The target is a bacterial DUF433 domain-containing protein.

Target sequence: MAFDRISVDPDICQGQPTIRGTRITVAVILRMIASGMTPQEIAQDYPELTEEDVRQAAAYGAWLASEQSRPYPS

Starting binder: SRELALRLVELFEEAIEAVRRDKGPDLDEYEKAVEFAVRLIKEGEYVLVAGVIAYMYEELVEIALEDDEEIDEETEEALEDLREAIREFAEQ

A model of the two together, with the target as the first chain:
Amino acid sequence: MAFDRISVDPDICQGQPTIRGTRITVAVILRMIASGMTPQEIAQDYPELTEEDVRQAAAYGAWLASEQSRPYPS
Amino acid sequence: SRELALRLVELFEEAIEAVRRDKGPDLDEYEKAVEFAVRLIKEGEYVLVAGVIAYMYEELVEIALEDDEEIDEETEEALEDLREAIREFAEQ
Repeated sequence: MAFDRISVDPDICQGQPTIRGTRITVAVILRMIASGMTPQEIAQDYPELTEEDVRQAAAYGAWLASEQSRPYPS
Repeated sequence: SRELALRLVELFEEAIEAVRRDKGPDLDEYEKAVEFAVRLIKEGEYVLVAGVIAYMYEELVEIALEDDEEIDEETEEALEDLREAIREFAEQ
């Protein structure tokens, strides 16, 4: 799966995955979703984010969790 | 898929129960997340379900391994089953 909205740069947020062009991490987005926020509400609170960014963060988080248990992604 | 998302919720709930039983923490926020995930499935938001559960799975693992205590076999199995379901979702 391609994650063209996700950036990993060692100089940004200590290399944590972020939304490209921002300093908002995937982890922060996932915490907002877990607290009950919709992608629409998140994008409203963070104008630099789109609903697509939020959905990619969720997909990336699921993919990353699966990779930590195996050397190679599928 | 809806079927895989429903399986994620089921295994997530089982993992919450196992960790609570083994370590005894207050996991009320995780139980609320189960209810939220069910609502997301009804709205067709399967990717959001996977992302939330994957994130909270990582937190459950950290809780289970806190204080360098060994986890019991039932807890380890529940967490491993949940991880495998997350992987299956991510591969579709």

All structures and binding effects described here are inferred by computation, and none has been observed in an experiment.

Q: Round 1 applies E45M+V47L to the starting binder, the first parent. Binder E45, in a loop, forms a salt bridge with target R55, while V47, in helix 3, rests against target A58 and A59. What happens?

A: The pair is strongly disfavored by the calculation, and the variant cannot be placed reliably on the target. Methionine gives up the charge pairing, and leucine may be too long for the space beside the alanines. Either could be responsible.

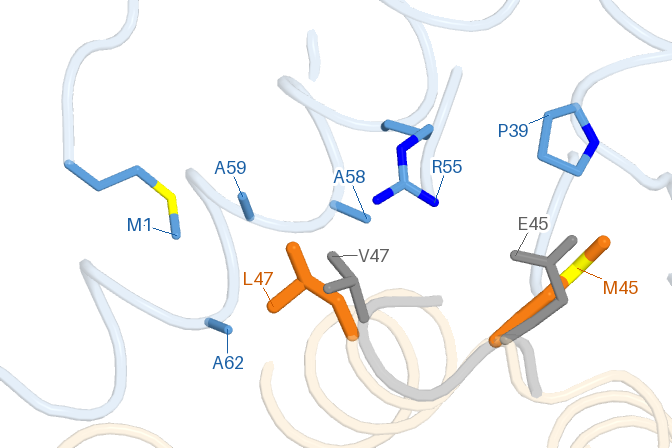
E45M+V47L near target P39, R55, A58 and A59, with old side chains in gray, new ones in orange and target residues in blue. Here and below, any dashes link polar atoms that lie close in one sampled model; the text follows the consensus of the predictions, so the two can differ.

Q: Binder A54, in helix 3, lies against target A62. What does A54F do in round 2?

A: It is computed to be highly unfavorable, leaving the binding arrangement uncertain. An alanine facing another alanine suggests that the helices approach closely here, probably too closely to admit a phenyl ring.

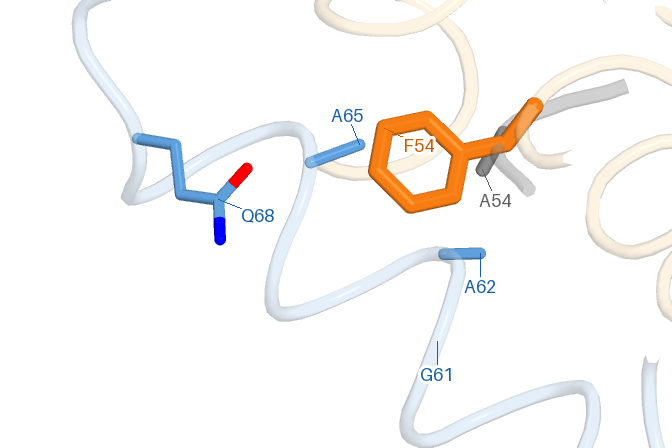
A54F beside target G61, A62, A65 and Q68.

Q: Round 3 tests E45F, replacing the binder glutamate that pairs with target R55. How does a ring compare with the acid?

A: The calculation strongly disfavors it and yields no dependable complex. Aromatic rings can stack against arginine, but here that apparently cannot make up for losing the negative charge.

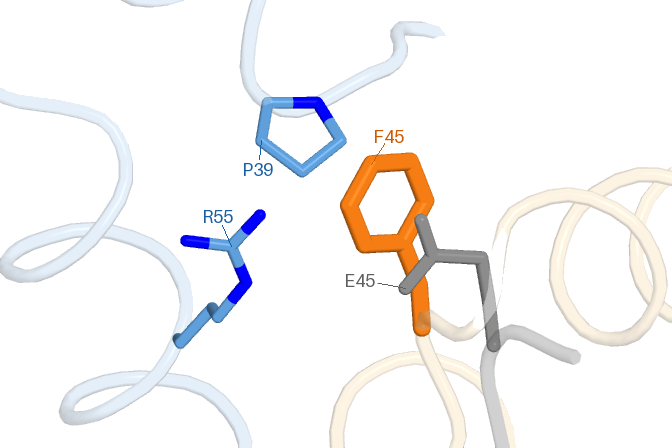
E45F with target P39 and R55.

Q: Binder E58, in helix 3, only grazes target A65 and Q68, and R87, in helix 4, leans on target S66. How does E58Y+R87K fare in round 4?

A: It is computed to be unfavorable, and no trustworthy placement emerges. Tyrosine may crowd the target helix, or lysine may fit S66 less well than arginine's broad, flat tip. The pair does not separate these possibilities.

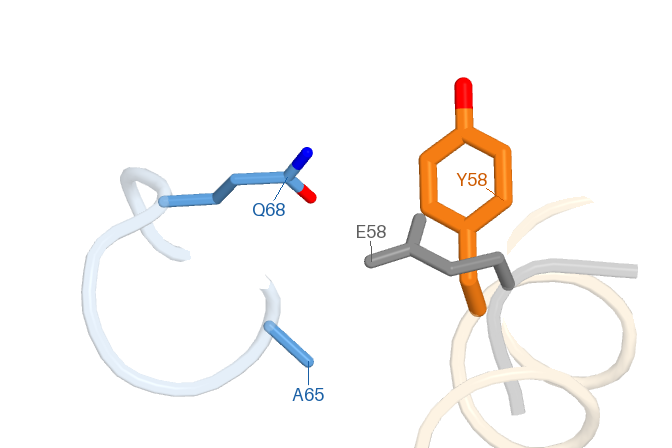
E58Y near target A65 and Q68.

Q: Round 5 tries F36Y+E58S. Binder F36, in helix 2, covers target I33 and G36, while E58 makes only glancing contact with target A65 and Q68. What is the effect?

A: The calculation rates it about level with the parent. Y36 keeps G36 but loses I33, and S58 has no stable partner. Meanwhile, binder L48 shifts from target R55 to I33, which may offset the loss. The parent is kept.

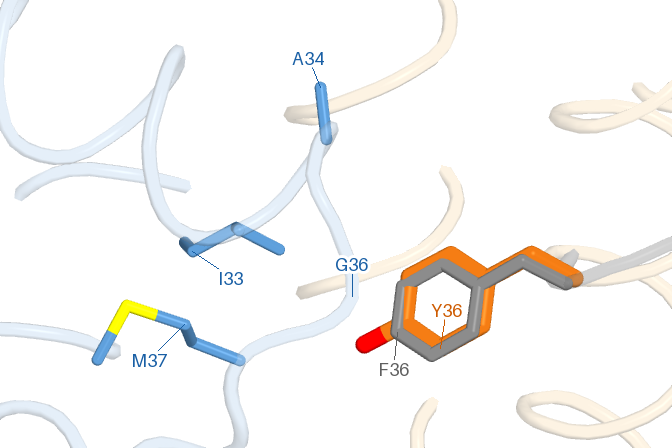
F36Y with target I33, A34, G36 and M37.

Q: Binder V52, in helix 3, sits on target I33 and A34, and I86, in helix 4, on target A62. What comes of V52W+I86T in round 6?

A: This combination is heavily disfavored by the calculation, with no clear way to dock. Tryptophan could overfill the valine's site, while threonine puts a smaller, polar group on a hydrophobic contact. Their separate effects are unknown.

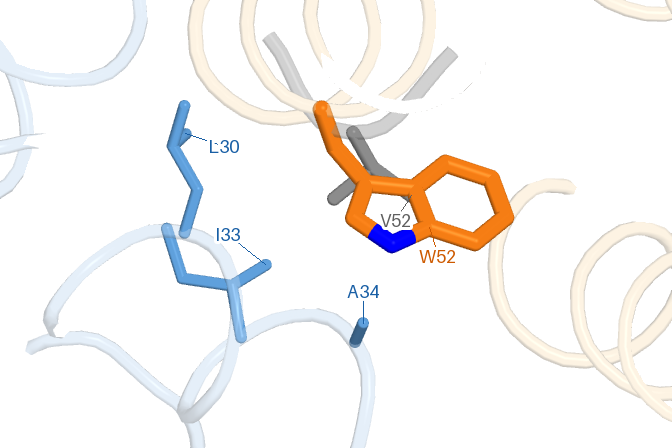
V52W facing target L30, I33 and A34.

Q: Round 7 makes L48K+V52A in helix 3. Binder L48 contacts target P39 and R55, and V52 contacts target I33 and A34. How does the design respond?

A: The change is computed to be very unfavorable, and the model cannot settle on a bound position. Lysine would bring a positive charge near R55, and alanine would cover less of the hydrophobic patch. Both are plausible costs, so the starting binder remains the parent.

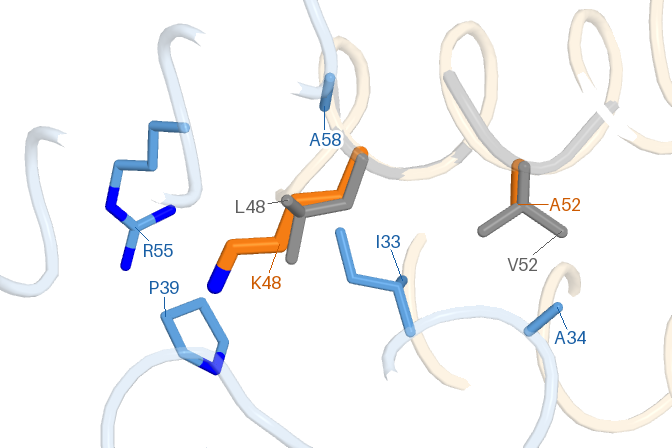
L48K+V52A, laid onto the parent's pose, with target I33, A34, P39, R55 and A58.

Q: Binder A90, near the end of helix 4, brushes target A62, W63 and S66. What does round 8 find for A90V?

A: Valine is strongly favored by the calculation, and this variant becomes the parent. V90 packs against A62 and W63, so its extra methyl groups probably fill hydrophobic space that alanine left open. Binder E58 also gains contact with target A65, and L48 moves from target R55 to I33. That same move brought no net gain in round 5, which points to the valine's own packing as the likelier reason.

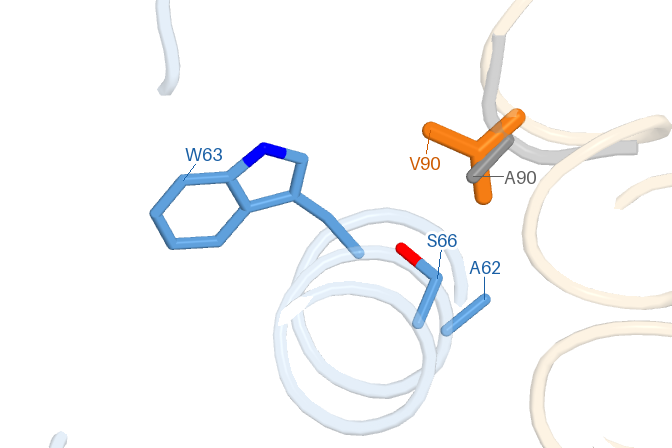
A90V with target A62, W63 and S66.

Q: In this parent, binder F36 touches target I33 and G36, and L48 touches target I33 and P39. Round 9 exchanges their side chains with F36L+L48F. What follows?

A: The exchange is computed to be sharply unfavorable, and the complex is no longer modelled with confidence. Both positions stay hydrophobic, so shape may be the issue. A rigid ring might not fit at 48, although a cost from L36 cannot be excluded.

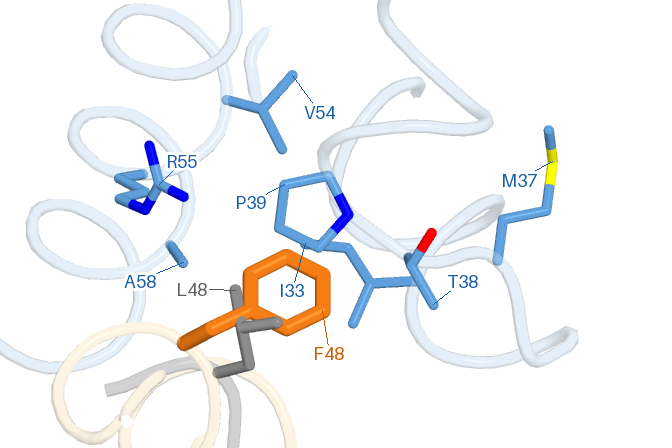
L48F among target I33, M37, P39, R55 and A58.

Q: Round 10 tests Y57R+E70P. Binder Y57, in helix 3, hydrogen-bonds to target Y72, and binder E70, in a loop, lies against target P73 and S74. How much do these contacts matter?

A: The pair is computed to be roughly neutral and is not adopted. Neither new residue holds a lasting contact, and target R70 loses its salt bridge with binder E58 and its packing with binder V61. These particular links to the target's tail seem to contribute little.

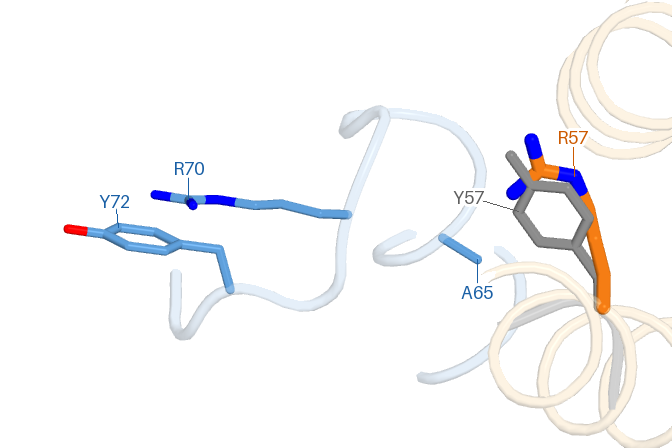
Y57R near target A65, R70 and Y72.

Q: Round 11 puts a small branched residue in place of the binder's salt-bridge partner for target R55. What is the verdict on E45V?

A: The calculation disfavors it by a wide margin. V45 makes no persistent contact with the target. Binder V47 now touches R55, but a nonpolar contact seems a poor replacement for pairing with the arginine's charge.

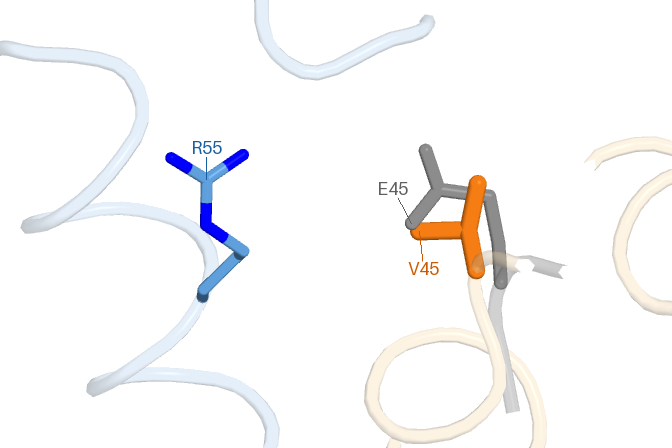
E45V and target R55.

Q: Binder Y55, in helix 3, rests on target L30 and R31, and binder E70 on target P73 and S74. Where does Y55E+E70K leave the design in round 12?

A: Predicted binding stays about the same, and so does the parent. E55 only skims L30, K70 touches S74, and binder E58 loses its salt bridge to target R70. New packing appears between binder F36 and target A34, binder V47 and target R55, and binder I86 and target S66. These gains may compensate, or the ring at 55 may simply be dispensable.

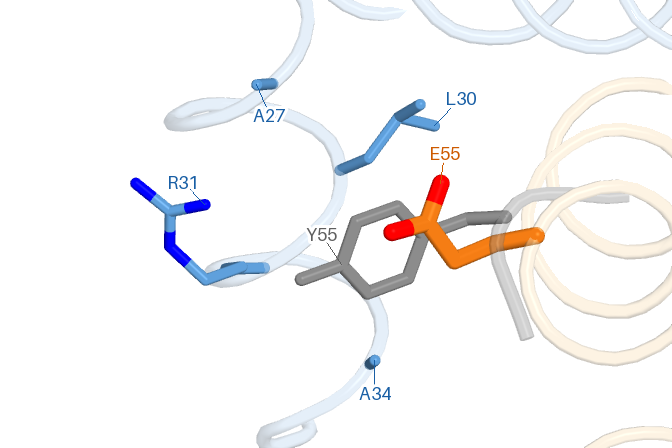
Y55E with target A27, L30, R31 and A34.

Q: Round 13 offers target R55 a tyrosine in place of its salt bridge with binder E45. How does E45Y perform?

A: It is computed to be markedly unfavorable. Y45 packs against target P39, and binder V47 meets R55. Farther away, binder E58 leaves target A65, and binder R83 loses a hydrogen bond to the backbone of target S66. Every uncharged replacement tried at 45 so far has fared badly, suggesting that the charge pair anchors the interface.

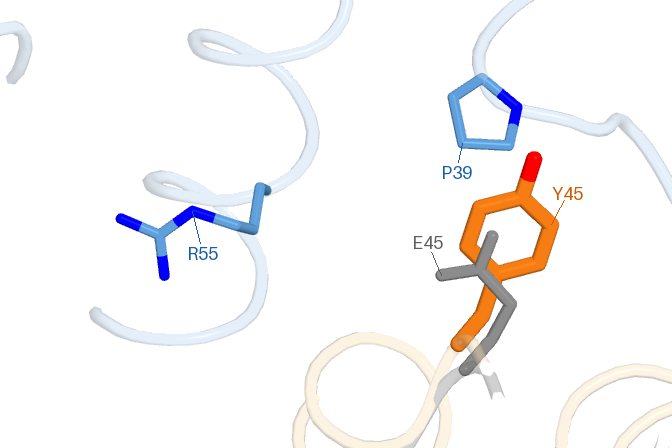
E45Y beside target P39 and R55.

Q: Binder R21, in helix 1, has no regular contact with the target. What does reversing its charge with R21E do in round 14?

A: The calculation is essentially indifferent, and the substitution is not carried forward. E21 also stays clear of the target, which probably explains the tolerance. The salt bridge between binder E58 and target R70 disappears, with no evident link to this position.

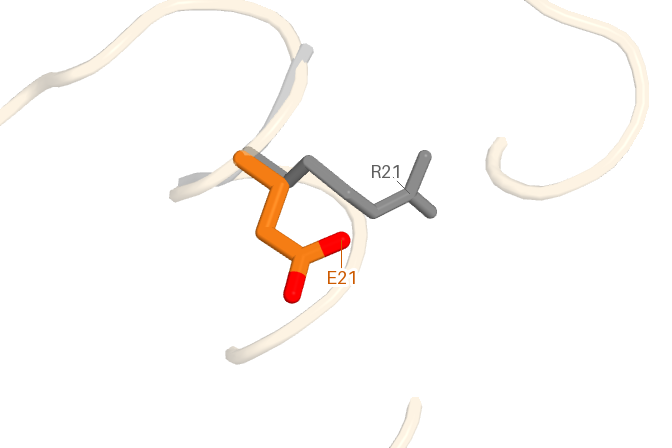
R21E, with no target residue close enough to be drawn.

Q: Round 15 takes E70P on its own, at the binder loop position that meets target P73 and S74. What is the result?

A: It is computed to be neither favorable nor unfavorable, so the parent stands. P70 retains only faint contact with those residues. As in rounds 10 and 12, this peripheral position appears to accept quite different side chains.

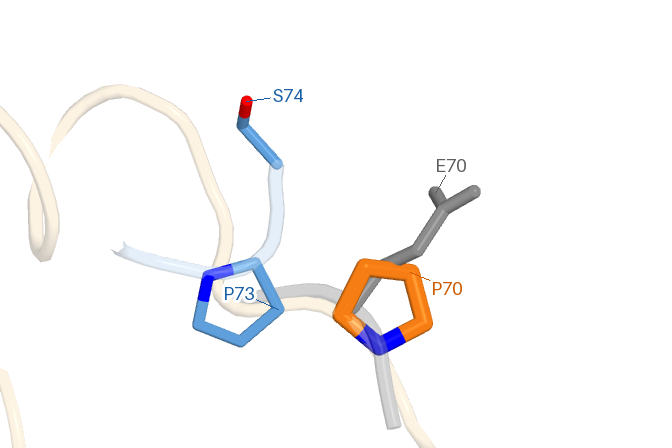
E70P near target P73 and S74.

Q: Round 16 introduces F36Q where the binder's phenyl ring covers target I33 and G36. How does an amide fare there?

A: Glutamine is favored by the calculation and joins V90 in the new parent. Q36 hydrogen-bonds to the backbone of target I33 and packs against A34 and G36. A helix end often exposes backbone carbonyls, and a flexible amide can probably satisfy one here in a way the other residues tried cannot.

Elsewhere, binder Y55 gains packing with target A27 and a hydrogen bond to R31, and V90 reaches target S66. Binder E58 loses its contacts with target A65 and R70, and binder V61 also leaves R70.

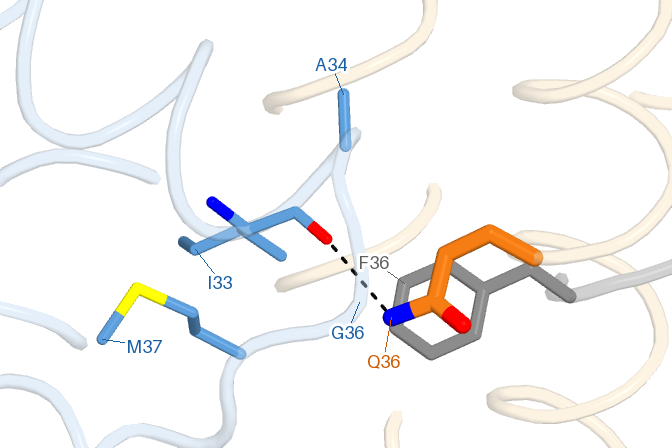
F36Q with target I33, A34, G36 and M37.

Q: Binder Y55 now contacts target A27, L30 and R31 and hydrogen-bonds to R31, while Y57 no longer has a steady partner. What does Y55L+Y57L bring in round 17?

A: The pair is computed to be favorable and is carried forward. L55 keeps the packing without the hydrogen bond, and L57 remains off the target. Binder E80 gains a hydrogen bond to target Y72, and binder R83 bonds to the backbone of target A65 and touches Q68, while Q36 loses target G36. Leucine may suit the nonpolar patch, or stabilize helix 3 and let helix 4 settle, but neither substitution can be credited alone.

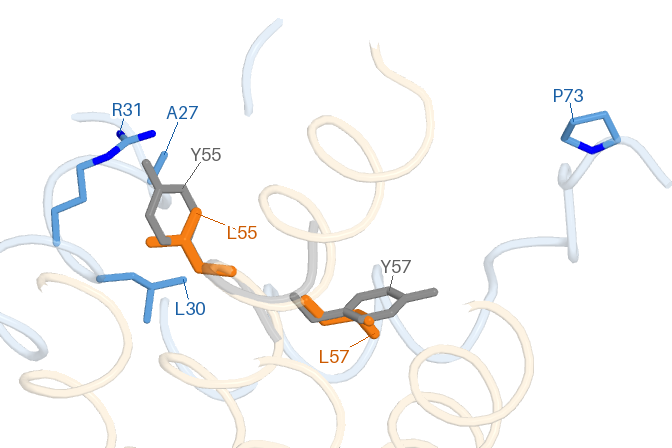
Y55L+Y57L with target A27, L30, R31 and P73.

The best design overall carries F36Q+Y55L+Y57L+A90V. It is strongly favored by the calculation over the starting binder, and its interface is predicted with confidence.

Final binder: SRELALRLVELFEEAIEAVRRDKGPDLDEYEKAVEQAVRLIKEGEYVLVAGVIALMLEELVEIALEDDEEIDEETEEALEDLREAIREFVEQ

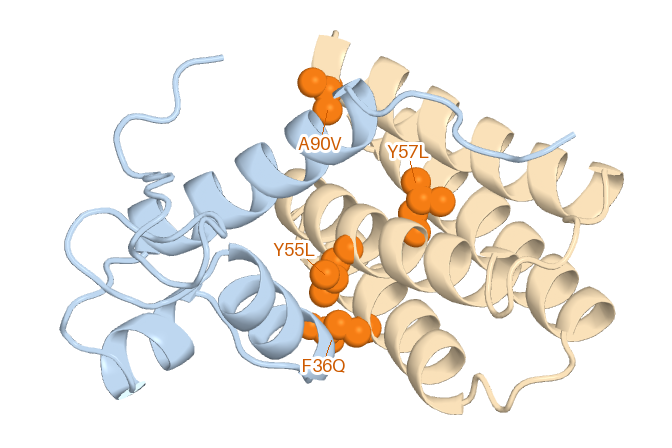
The whole final complex, with the target in pale blue, the binder in pale orange and side chains that differ from the start as orange spheres.

Q: What does this target want from a binder?

A: The predictions favor compact hydrophobic side chains against its helices. Binder V47 meets target A58 and A59, L48 and V52 cover the patch around target I33, and L55 lies on target A27, L30 and R31. Binder I86 and V90 gather at target A62, with V90 extending to W63 and S66. Valine at 90 gives the clearest predicted gain.

Around this core, the predictions favor well-placed polar groups: glutamate at binder 45 for target R55, and glutamine at 36 for the backbone of target I33. The final model also pairs binder E59 with target R31 and binder E76 with target R70. Binder R83 and R87 bond to the target backbone at A65 and S66, and binder V61, L65, I71, L79 and E80 surround target Y72. Of these further positions only 87 was varied, and only in a pair, so their importance is uncertain.

The predictions argue against removing the charge at binder 45 or placing a large ring at 54. They also caution against bulk or positive charge at 48 and large size changes at 52, although that evidence comes from paired substitutions. Binder positions 21 and 70 appear to leave room for choice.